Designing a minibinder against a bacterial SecC motif-containing protein

The starting design is a helical minibinder of 94 residues. Its third helix lies across helices and strands of the target, while its first two helices and a loop touch the edges of that site. All structures here are computer models, and all binding effects are predictions drawn from them rather than measurements.

Target sequence: MSACPCHSEKKYASCCEPFHAGQAWPETAEALMRSRYSAYVLRKIDYLLKTRHPRHQETKERENIEKWANAVVFYKLEILNCSQGKVQDKTGKVEFKAHYKLNGEDGLIHERSRFKRYQGHWSYWDGEMLN

Starting binder sequence: NRLTKEEKRRKLDSYFIEAEKELVEKFKKAKNEEELIKIHREMMKEVKRKIIEILKRAKGKNESIRAEALLYYYEFRERQRRLLRKEAKKKEKR

Predicted starting complex, target first:
């Protein structure tokens, strides 16, 4: 049983796998954020598109996200702050640092992501780049 | 001044073209490999700063546009590293 890529210290099967398999939806913005990070690590592009709020749908979005996910090797996630985003909230923010390698060089995404509900489920709305 | 997605892409494309032209000229004037490495490092730092500036001004602060910009930056950086190696070999023969 493998550790979950999201660095929650849980097994994948007990953390993000049910979400990726379509058996459940994340109940908090943080859980959604972690599941999307794990999806990047595991290249689950359909999950990333499904969990992005449809208001922000774009042409070439799949192509761009897929190229990015295939090019980076994420290796560390740090959750720095969560604002709202609990089971009873309608919106939430998660600030995180995601560390990656690309072409042998280290990179960092430091982002404050916003999450909103779509049809009752948490979805990724957008993110403010903090780098 | 928030940029549309299309404006952002156009601005990035134009900037990279001009940055490459500037880099090539500086590489030609460099005397040795040490100067080439310094030029490359300083230029890539400035290019990354400009990309971050553009991304911060974007409407919607969209995951897809950030991915596109960062991929382009890394492709540009690798391309310029290859140019550096070619120029270094030319200077070594002199």
């Amino acid at each position: 049983m493998s550790a979950c890529p999201c660095h929650s210290e849980k097994k994948y099967a007990s953390c993000c796998e049910p979400f990726h398999a379509g058996q459940a939806w994340p109940e908090t913005a943080e859980a959604l954020m972690r599941s999307r990070y794990s999806a990047y690590v595991l290249r689950k592009i359909d999950y990333l598109l499904k969990t992005r709020h449809p208001r922000h749908q774009e042409t070439k979005e799949r192509e761009n996200i897929e190229k990015w996910a295939n090019a980076v090797v994420f290796y560390k996630l740090e959750i720095l702050n969560c604002s709202q985003g609990k089971v009873q909230d309608k919106t939430g923010k998660v600030e995180f640092k995601a560390h990656y390698k690309l072409n042998g060089e280290d990179g960092l995404i430091h982002e404050r992501s916003r999450f909103k509900r779509y049809q009752g489920h948490w979805s990724y709305w957008d993110g403010e780049m903090l780098n | 001044n928030r940029l549309t997605k299309e404006e952002k892409r156009r601005k990035l494309d134009s900037y990279f073209i001009e940055a490459e032209k500037e880099l090539v000229e500086k590489f030609k004037k460099a005397k040795n490999e040490e100067e080439l490495i310094k030029i490359h490092r300083e230029m890539m730092k400035e290019v990354k700063r400009k990309i971050i500036e553009i991304l911060k001004r974007a409407k919607g602060k969209n995951e897809s546009i950030r991915a596109e910009a960062l991929l382009y930056y890394y492709e540009f950086r690798e391309r310029q590293r290859r140019l550096l190696r070619k120029e270094a070999k030319k200077k070594e023969k002199r």

Each mutant is compared with the parent, the best design so far. Changes are always in the binder, and residues belong to the binder unless marked as the target's.

1. Problem: Ala67 rests against target Trp68, and Arg81 forms a salt bridge with target Glu105. Is A67G+R81K a gain-of-affinity mutant? Solution: No, predicted affinity falls sharply, and no reliable binding mode emerges. Glycine may loosen helix 3 and uncover the tryptophan, though the lysine could also contribute.

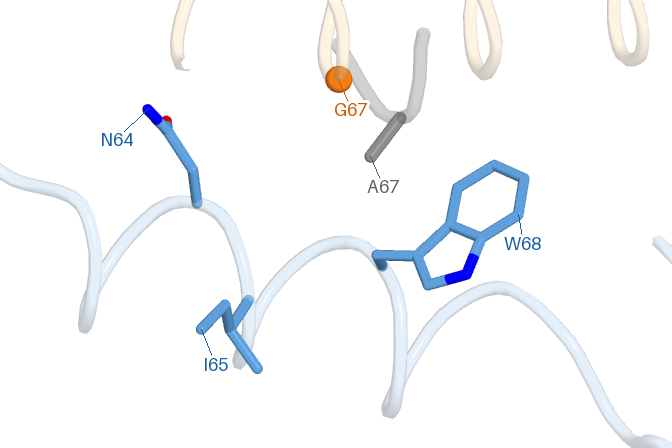
A67G near target Asn64, Ile65 and Trp68, with the old side chain gray, the new one orange and target residues blue. Each close-up shows one of several predicted models, with close polar atoms joined by dashes; only those that persist from model to model count as bonds in the text.

2. Problem: Asn62 grazes target His56 and Glu58, and Glu68 grazes target Asn64. Explain whether N62S+E68Q gains or loses affinity. Solution: It loses predicted affinity. Ser62 hydrogen-bonds to target Glu58, which also gains bonds from Arg9 and Ser64, while Gln68 stays marginal. These contacts do not explain the loss.

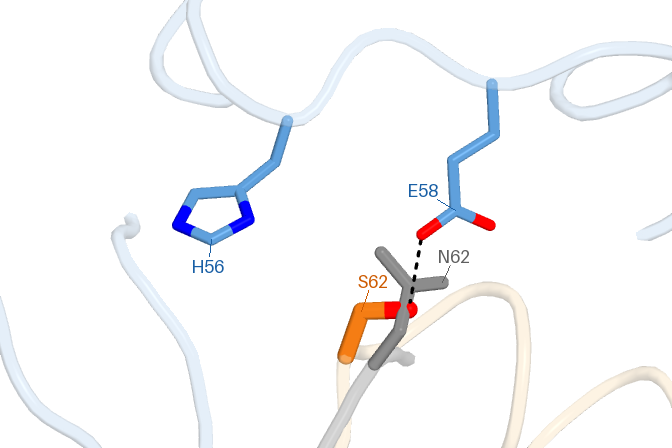
N62S beside target His56 and Glu58.

3. Problem: Lys5 pairs with target Glu58, while Ser64 nestles against target Glu61 and Ile65 and hydrogen-bonds to target Asn64. Characterise the effect of K5R+S64Y. Solution: Very unfavourable: modelled binding suffers badly, with no trustworthy placement. Arginine preserves the charge, so the likelier cause is a tyrosine too bulky for serine's space.

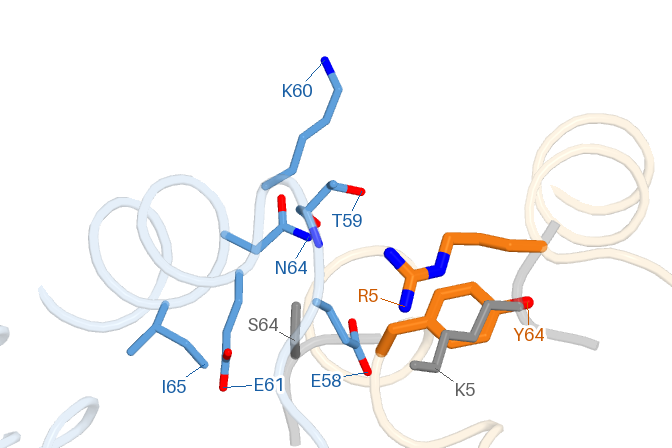
S64Y and K5R laid onto the earlier design's pose, with target Glu58, Glu61, Asn64 and Ile65.

4. Problem: Lys56 hydrogen-bonds to the backbone of target Asn131, and Lys61 meets target Gly127, backbone to backbone. What happens to binding with K56L+K61T? Solution: Predicted binding probably stays level, and the parent is retained. Both new residues only brush the target, and Leu55 leaves target Met129, suggesting that these edge contacts are dispensable here.

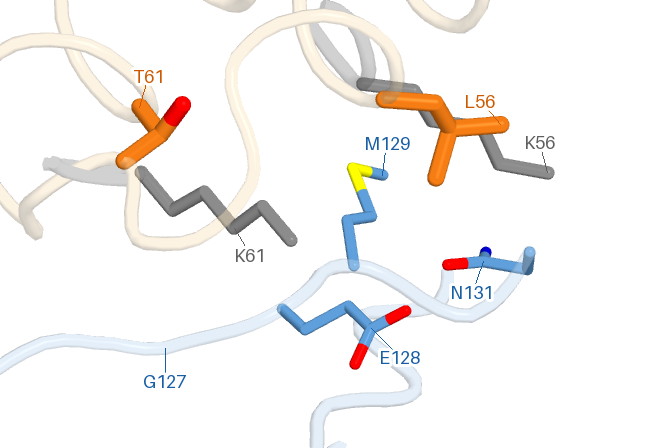
K61T and K56L near target Gly127, Met129 and Asn131.

5. Problem: Ile52 leans on target Met129, and Glu68 skims target Asn64. Is I52S+E68T a gain-of-affinity mutant? Solution: No, it reduces predicted affinity. The binder sits differently, with Ser52 hardly reaching target Met129 and Thr68 brushing target Arg52 and Glu58. A small polar side chain probably covers methionine poorly.

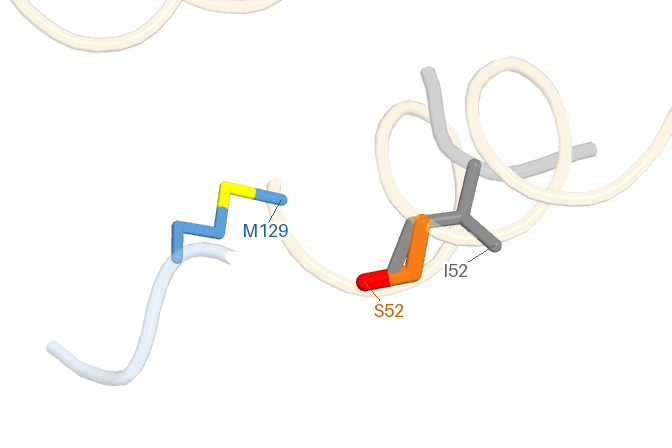
I52S near target Met129, with the old binder laid onto the new pose.

6. Problem: Ala67 and Leu71 both contact target Trp68, and Leu71 also meets target Lys67. Explain whether A67S+L71V gains or loses affinity. Solution: It loses much of its predicted affinity and finds no dependable docking position. Serine adds polarity, valine shortens the reach, and both favor helices less, so either could spoil the nonpolar patch.

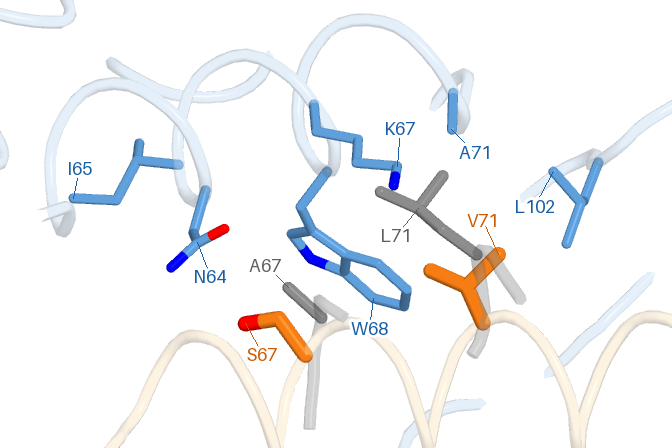
L71V and A67S around target Lys67 and Trp68.

7. Problem: Ile52 touches target Met129. Glu63 bonds to target Arg36 and Tyr40 and lies against target Ile65 and Tyr124. Tyr74 hydrogen-bonds to target Tyr100 and contacts target Leu102. Characterise the effect of I52F+E63D+Y74H. Solution: Favourable: predicted binding improves, and this becomes the parent. The old partners remain, while Phe52 adds target Asn131 and His74 adds a hydrogen bond to target Glu105. Asp63 gains a salt bridge with target Arg52 and a backbone hydrogen bond with target Tyr124. The shorter acid may fit this basic pocket better, but no change is tested alone.

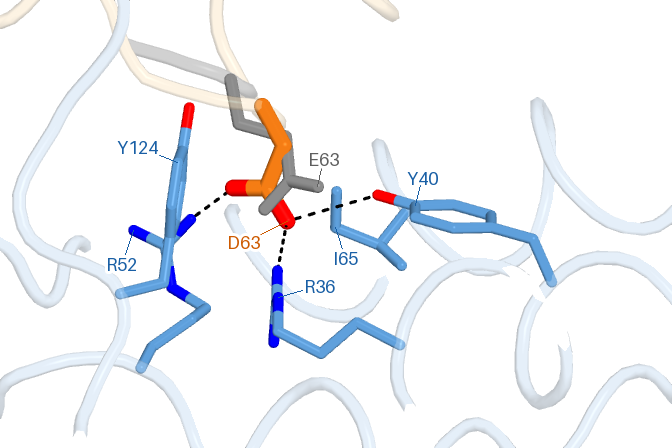
E63D among target Arg36, Tyr40, Arg52, Ile65 and Tyr124.

8. Problem: Asp63 bridges target Arg36 and Arg52, while Ile65 just reaches target Glu58. What happens to binding with D63A+I65V? Solution: Predicted binding probably deteriorates severely, and the complex cannot be modelled with confidence. The likely cause is removing the carboxylate that balances the target's arginines.

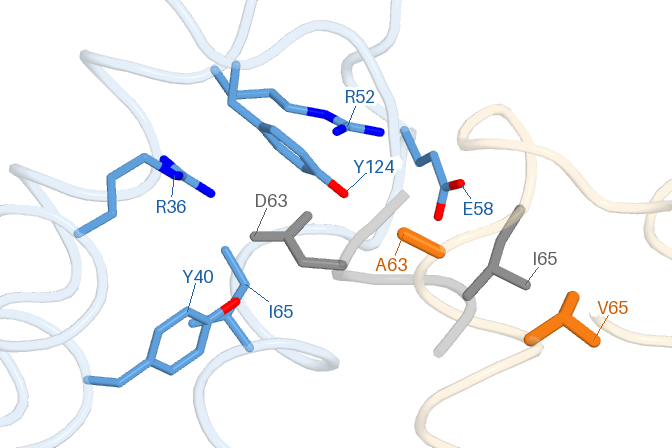
D63A and I65V near target Arg36, Tyr40, Arg52 and Glu58.

9. Problem: Phe52 covers target Met129 and Asn131, Lys61 bonds to target Gly127 through its backbone, and Arg77 pairs with target Glu105. Is F52H+K61I+R77M a gain-of-affinity mutant? Solution: No, computed affinity drops. His52 bonds to the backbone of target Asn131 but leaves target Met129, Ile61 keeps the backbone bond, and Met77 hardly meets the glutamate. Lost nonpolar cover and lost charge pairing may both matter.

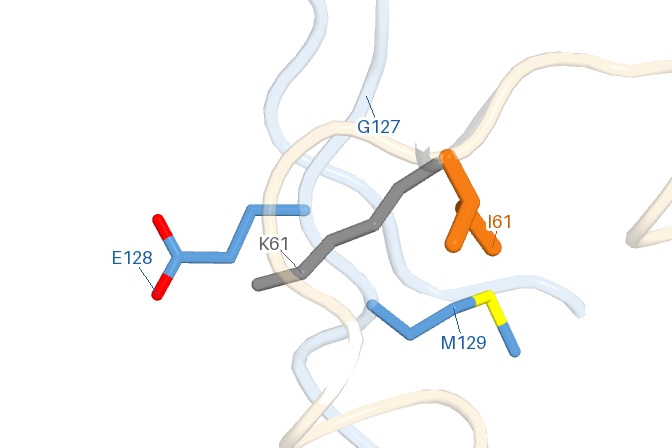
K61I beside target Gly127, Glu128 and Met129.

10. Problem: Asp63 occupies the basic pocket, while Arg66 lies along target Ile109 and Met129 and pairs with target Glu111. Explain whether D63G+R66K gains or loses affinity. Solution: It loses predicted affinity heavily, with no credible bound arrangement. Removing the acid again seems costly, which leaves the lysine's own effect unknown.

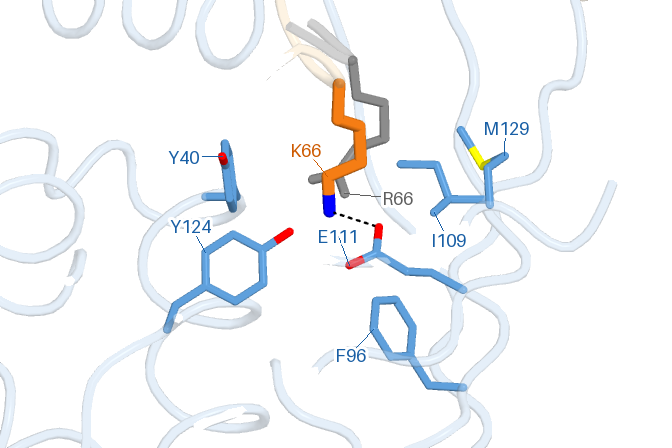
R66K near target Ile109, Glu111 and Met129.

11. Problem: Lys61 holds target Gly127 by the backbone, Arg77 pairs with target Glu105, and Glu78 skims target Asn103. Characterise the effect of K61H+R77Q+E78P. Solution: Unfavourable: predicted binding suffers. His61 spreads over target Gly127, Glu128 and Met129, but Gln77 gives up its salt bridge, Pro78 makes no lasting contact, and Asp63 loses target Arg52. The missing charge or a proline distorting helix 3 could be responsible.

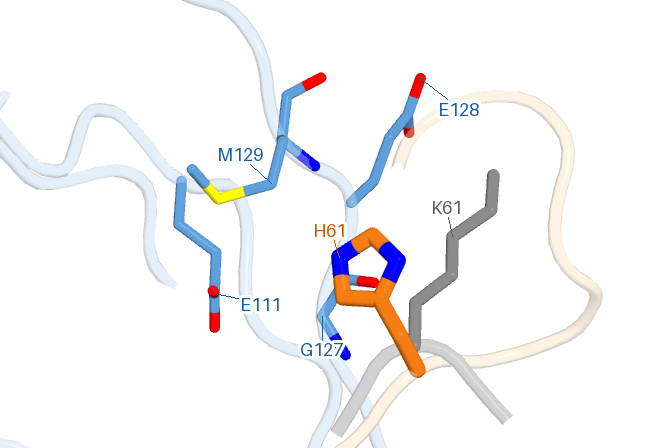
K61H near target Glu111, Gly127, Glu128 and Met129.

12. Problem: Gly60 has no regular partner, and Lys61 has its backbone bond to target Gly127. What happens to binding with G60N+K61L? Solution: Predicted binding probably improves, and this mutant becomes the parent. Asn60 meets target His56, while Leu61 keeps the bond and settles against target Gly127 and Met129. The added packing may outweigh Asp63 losing its salt bridge to target Arg52.

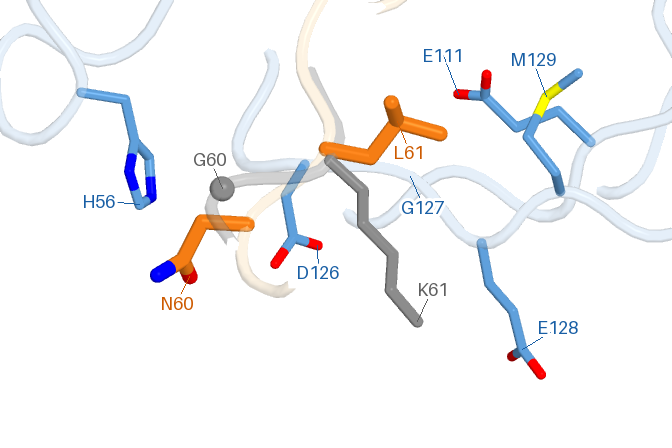
K61L and G60N near target His56, Gly127 and Met129.

13. Problem: Ala58 makes no stable contact, and Asn62 now hydrogen-bonds to target Glu58. Is A58V+N62D a gain-of-affinity mutant? Solution: Yes, predicted affinity improves, and both changes carry forward. Val58 stays clear of the target, whereas Asp62 pairs with target Arg52 and touches target Tyr124. Asp63 also regains that arginine, so extra negative charge plausibly suits the pocket.

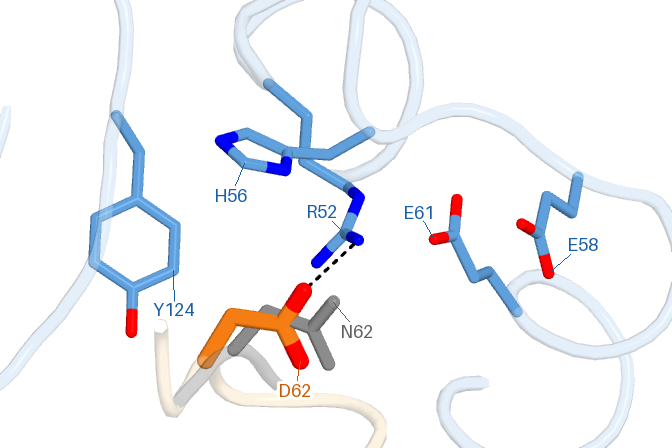
N62D near target Arg52, Glu58 and Tyr124.

14. Problem: Phe52 covers target Met129 and Asn131, and both Asp62 and Asp63 engage target Arg52. Explain whether F52I+D62N+D63E gains or loses affinity. Solution: It loses predicted affinity. With these starting residues restored, Ile52 misses target Met129, Asn62 turns to target Glu58, and Glu63 keeps target Arg36 but not Arg52. Abandoning that arginine probably contributes.

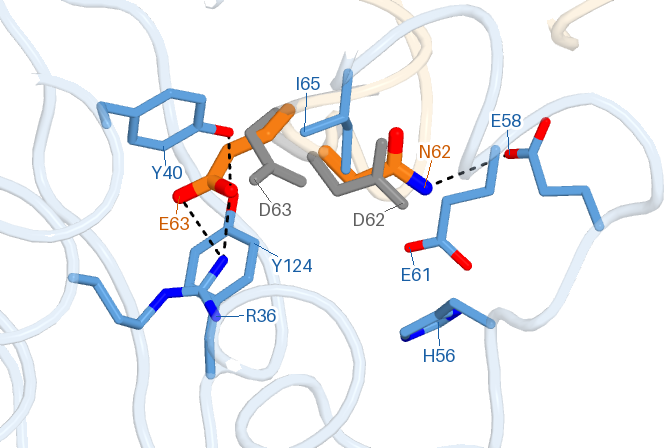
D63E and D62N near target Arg36, Tyr40, Glu58 and Tyr124.

15. Problem: Leu36 lies away from the interface, and Glu78 grazes target Asn103. Characterise the effect of L36V+E78A. Solution: Favourable: modelled binding improves, giving a new parent. Neither new residue holds a contact with the target, so the interface offers no explanation.

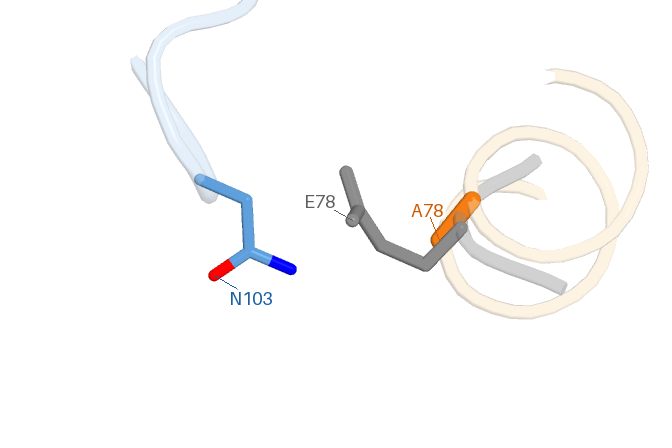
E78A near target Asn103.

16. Problem: Asp62 pairs with target Arg52, and Arg81 with target Glu105. What happens to binding with D62Y+R81Q? Solution: Predicted binding probably deteriorates. Tyr62 contacts target His56, Glu58 and Asp126 instead, Gln81 disengages, and Asp63 loses target Arg52 while nearing the like-charged target Glu61. The ring's contacts apparently cannot replace the lost charge pairing.

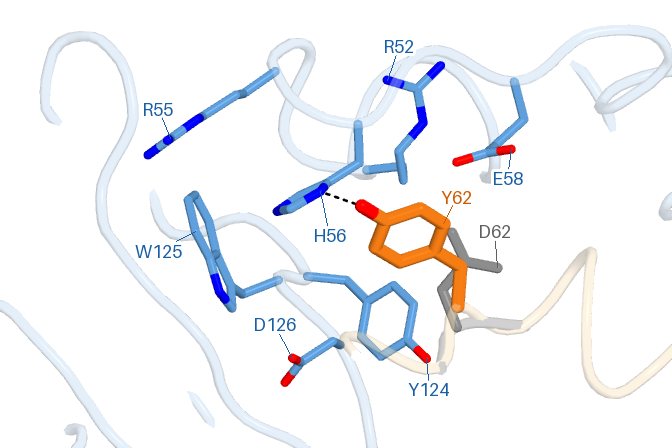
D62Y near target Arg52, His56, Glu58 and Asp126.

17. Problem: Val36 is off the interface, and Arg77 forms a salt bridge with target Glu105. Is V36A+R77Y a gain-of-affinity mutant? Solution: No, expected affinity declines. Tyr77 touches the glutamate but cannot balance its charge, and Arg81 loses its bridge too. That may explain the result, although Ala36, still off the interface, could affect the binder's fold.

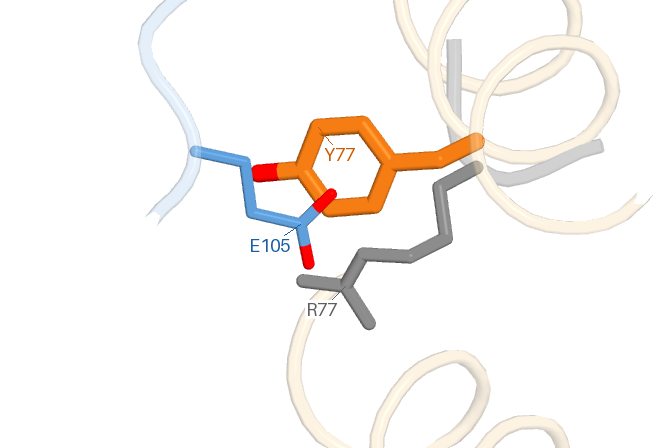
R77Y beside target Glu105.

18. Problem: Neither Arg2 nor Arg49 has a consistent target partner. Explain whether R2K+R49K gains or loses affinity. Solution: Neither; predicted affinity is roughly conserved, and the parent stands. Leu61 loses its packing against target Gly127, but the lysines retain the charge and stay off the target, which probably explains the tolerance.

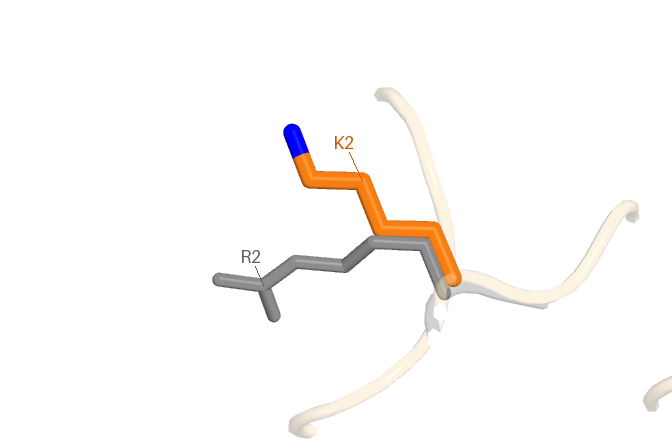
R2K, with no target residue close enough to be drawn.

The best design overall is mutant 15, carrying L36V+I52F+A58V+G60N+K61L+N62D+E63D+Y74H+E78A. Its interface is modelled with confidence, and it is predicted to bind far better than the starting design.

Final binder sequence: NRLTKEEKRRKLDSYFIEAEKELVEKFKKAKNEEEVIKIHREMMKEVKRKIFEILKRVKNLDDSIRAEALLYYHEFRARQRRLLRKEAKKKEKR

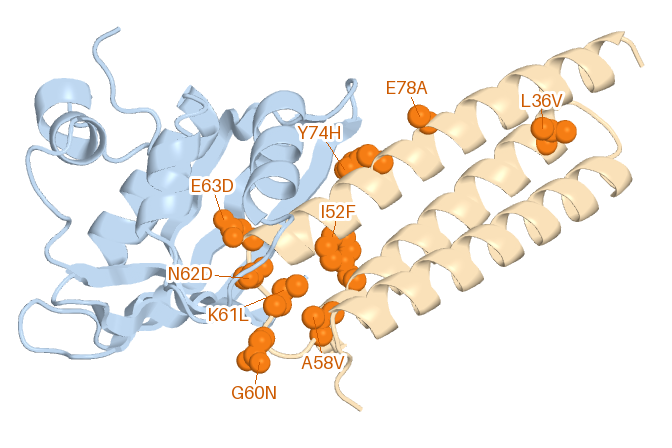
The whole final complex, with the target pale blue, the binder pale orange and side chains that differ from the start as orange spheres.

What does this target want? Every mutant combines changes, so individual preferences remain inferences. The predictions favor aspartates at binder positions 62 and 63, facing the pocket formed by target Arg36, Tyr40, Arg52 and Tyr124. Along helix 3, they favor a small Ser64, nonpolar Ala67, Leu70 and Leu71 around target Trp68, and Arg66 opposite target Glu111. Farther along, His74 hydrogen-bonds to target Tyr100 and Glu105, while Arg77 and Arg81 supply positive charge for that glutamate. Hydrophobic Phe52 and Leu61 cover target Met129.

The predictions argue most strongly against removing the acid at binder position 63, adding bulk at 64, or disturbing the nonpolar residues at 67 and 71. They also discourage polar side chains at 52 and uncharged ones at 62 and 77.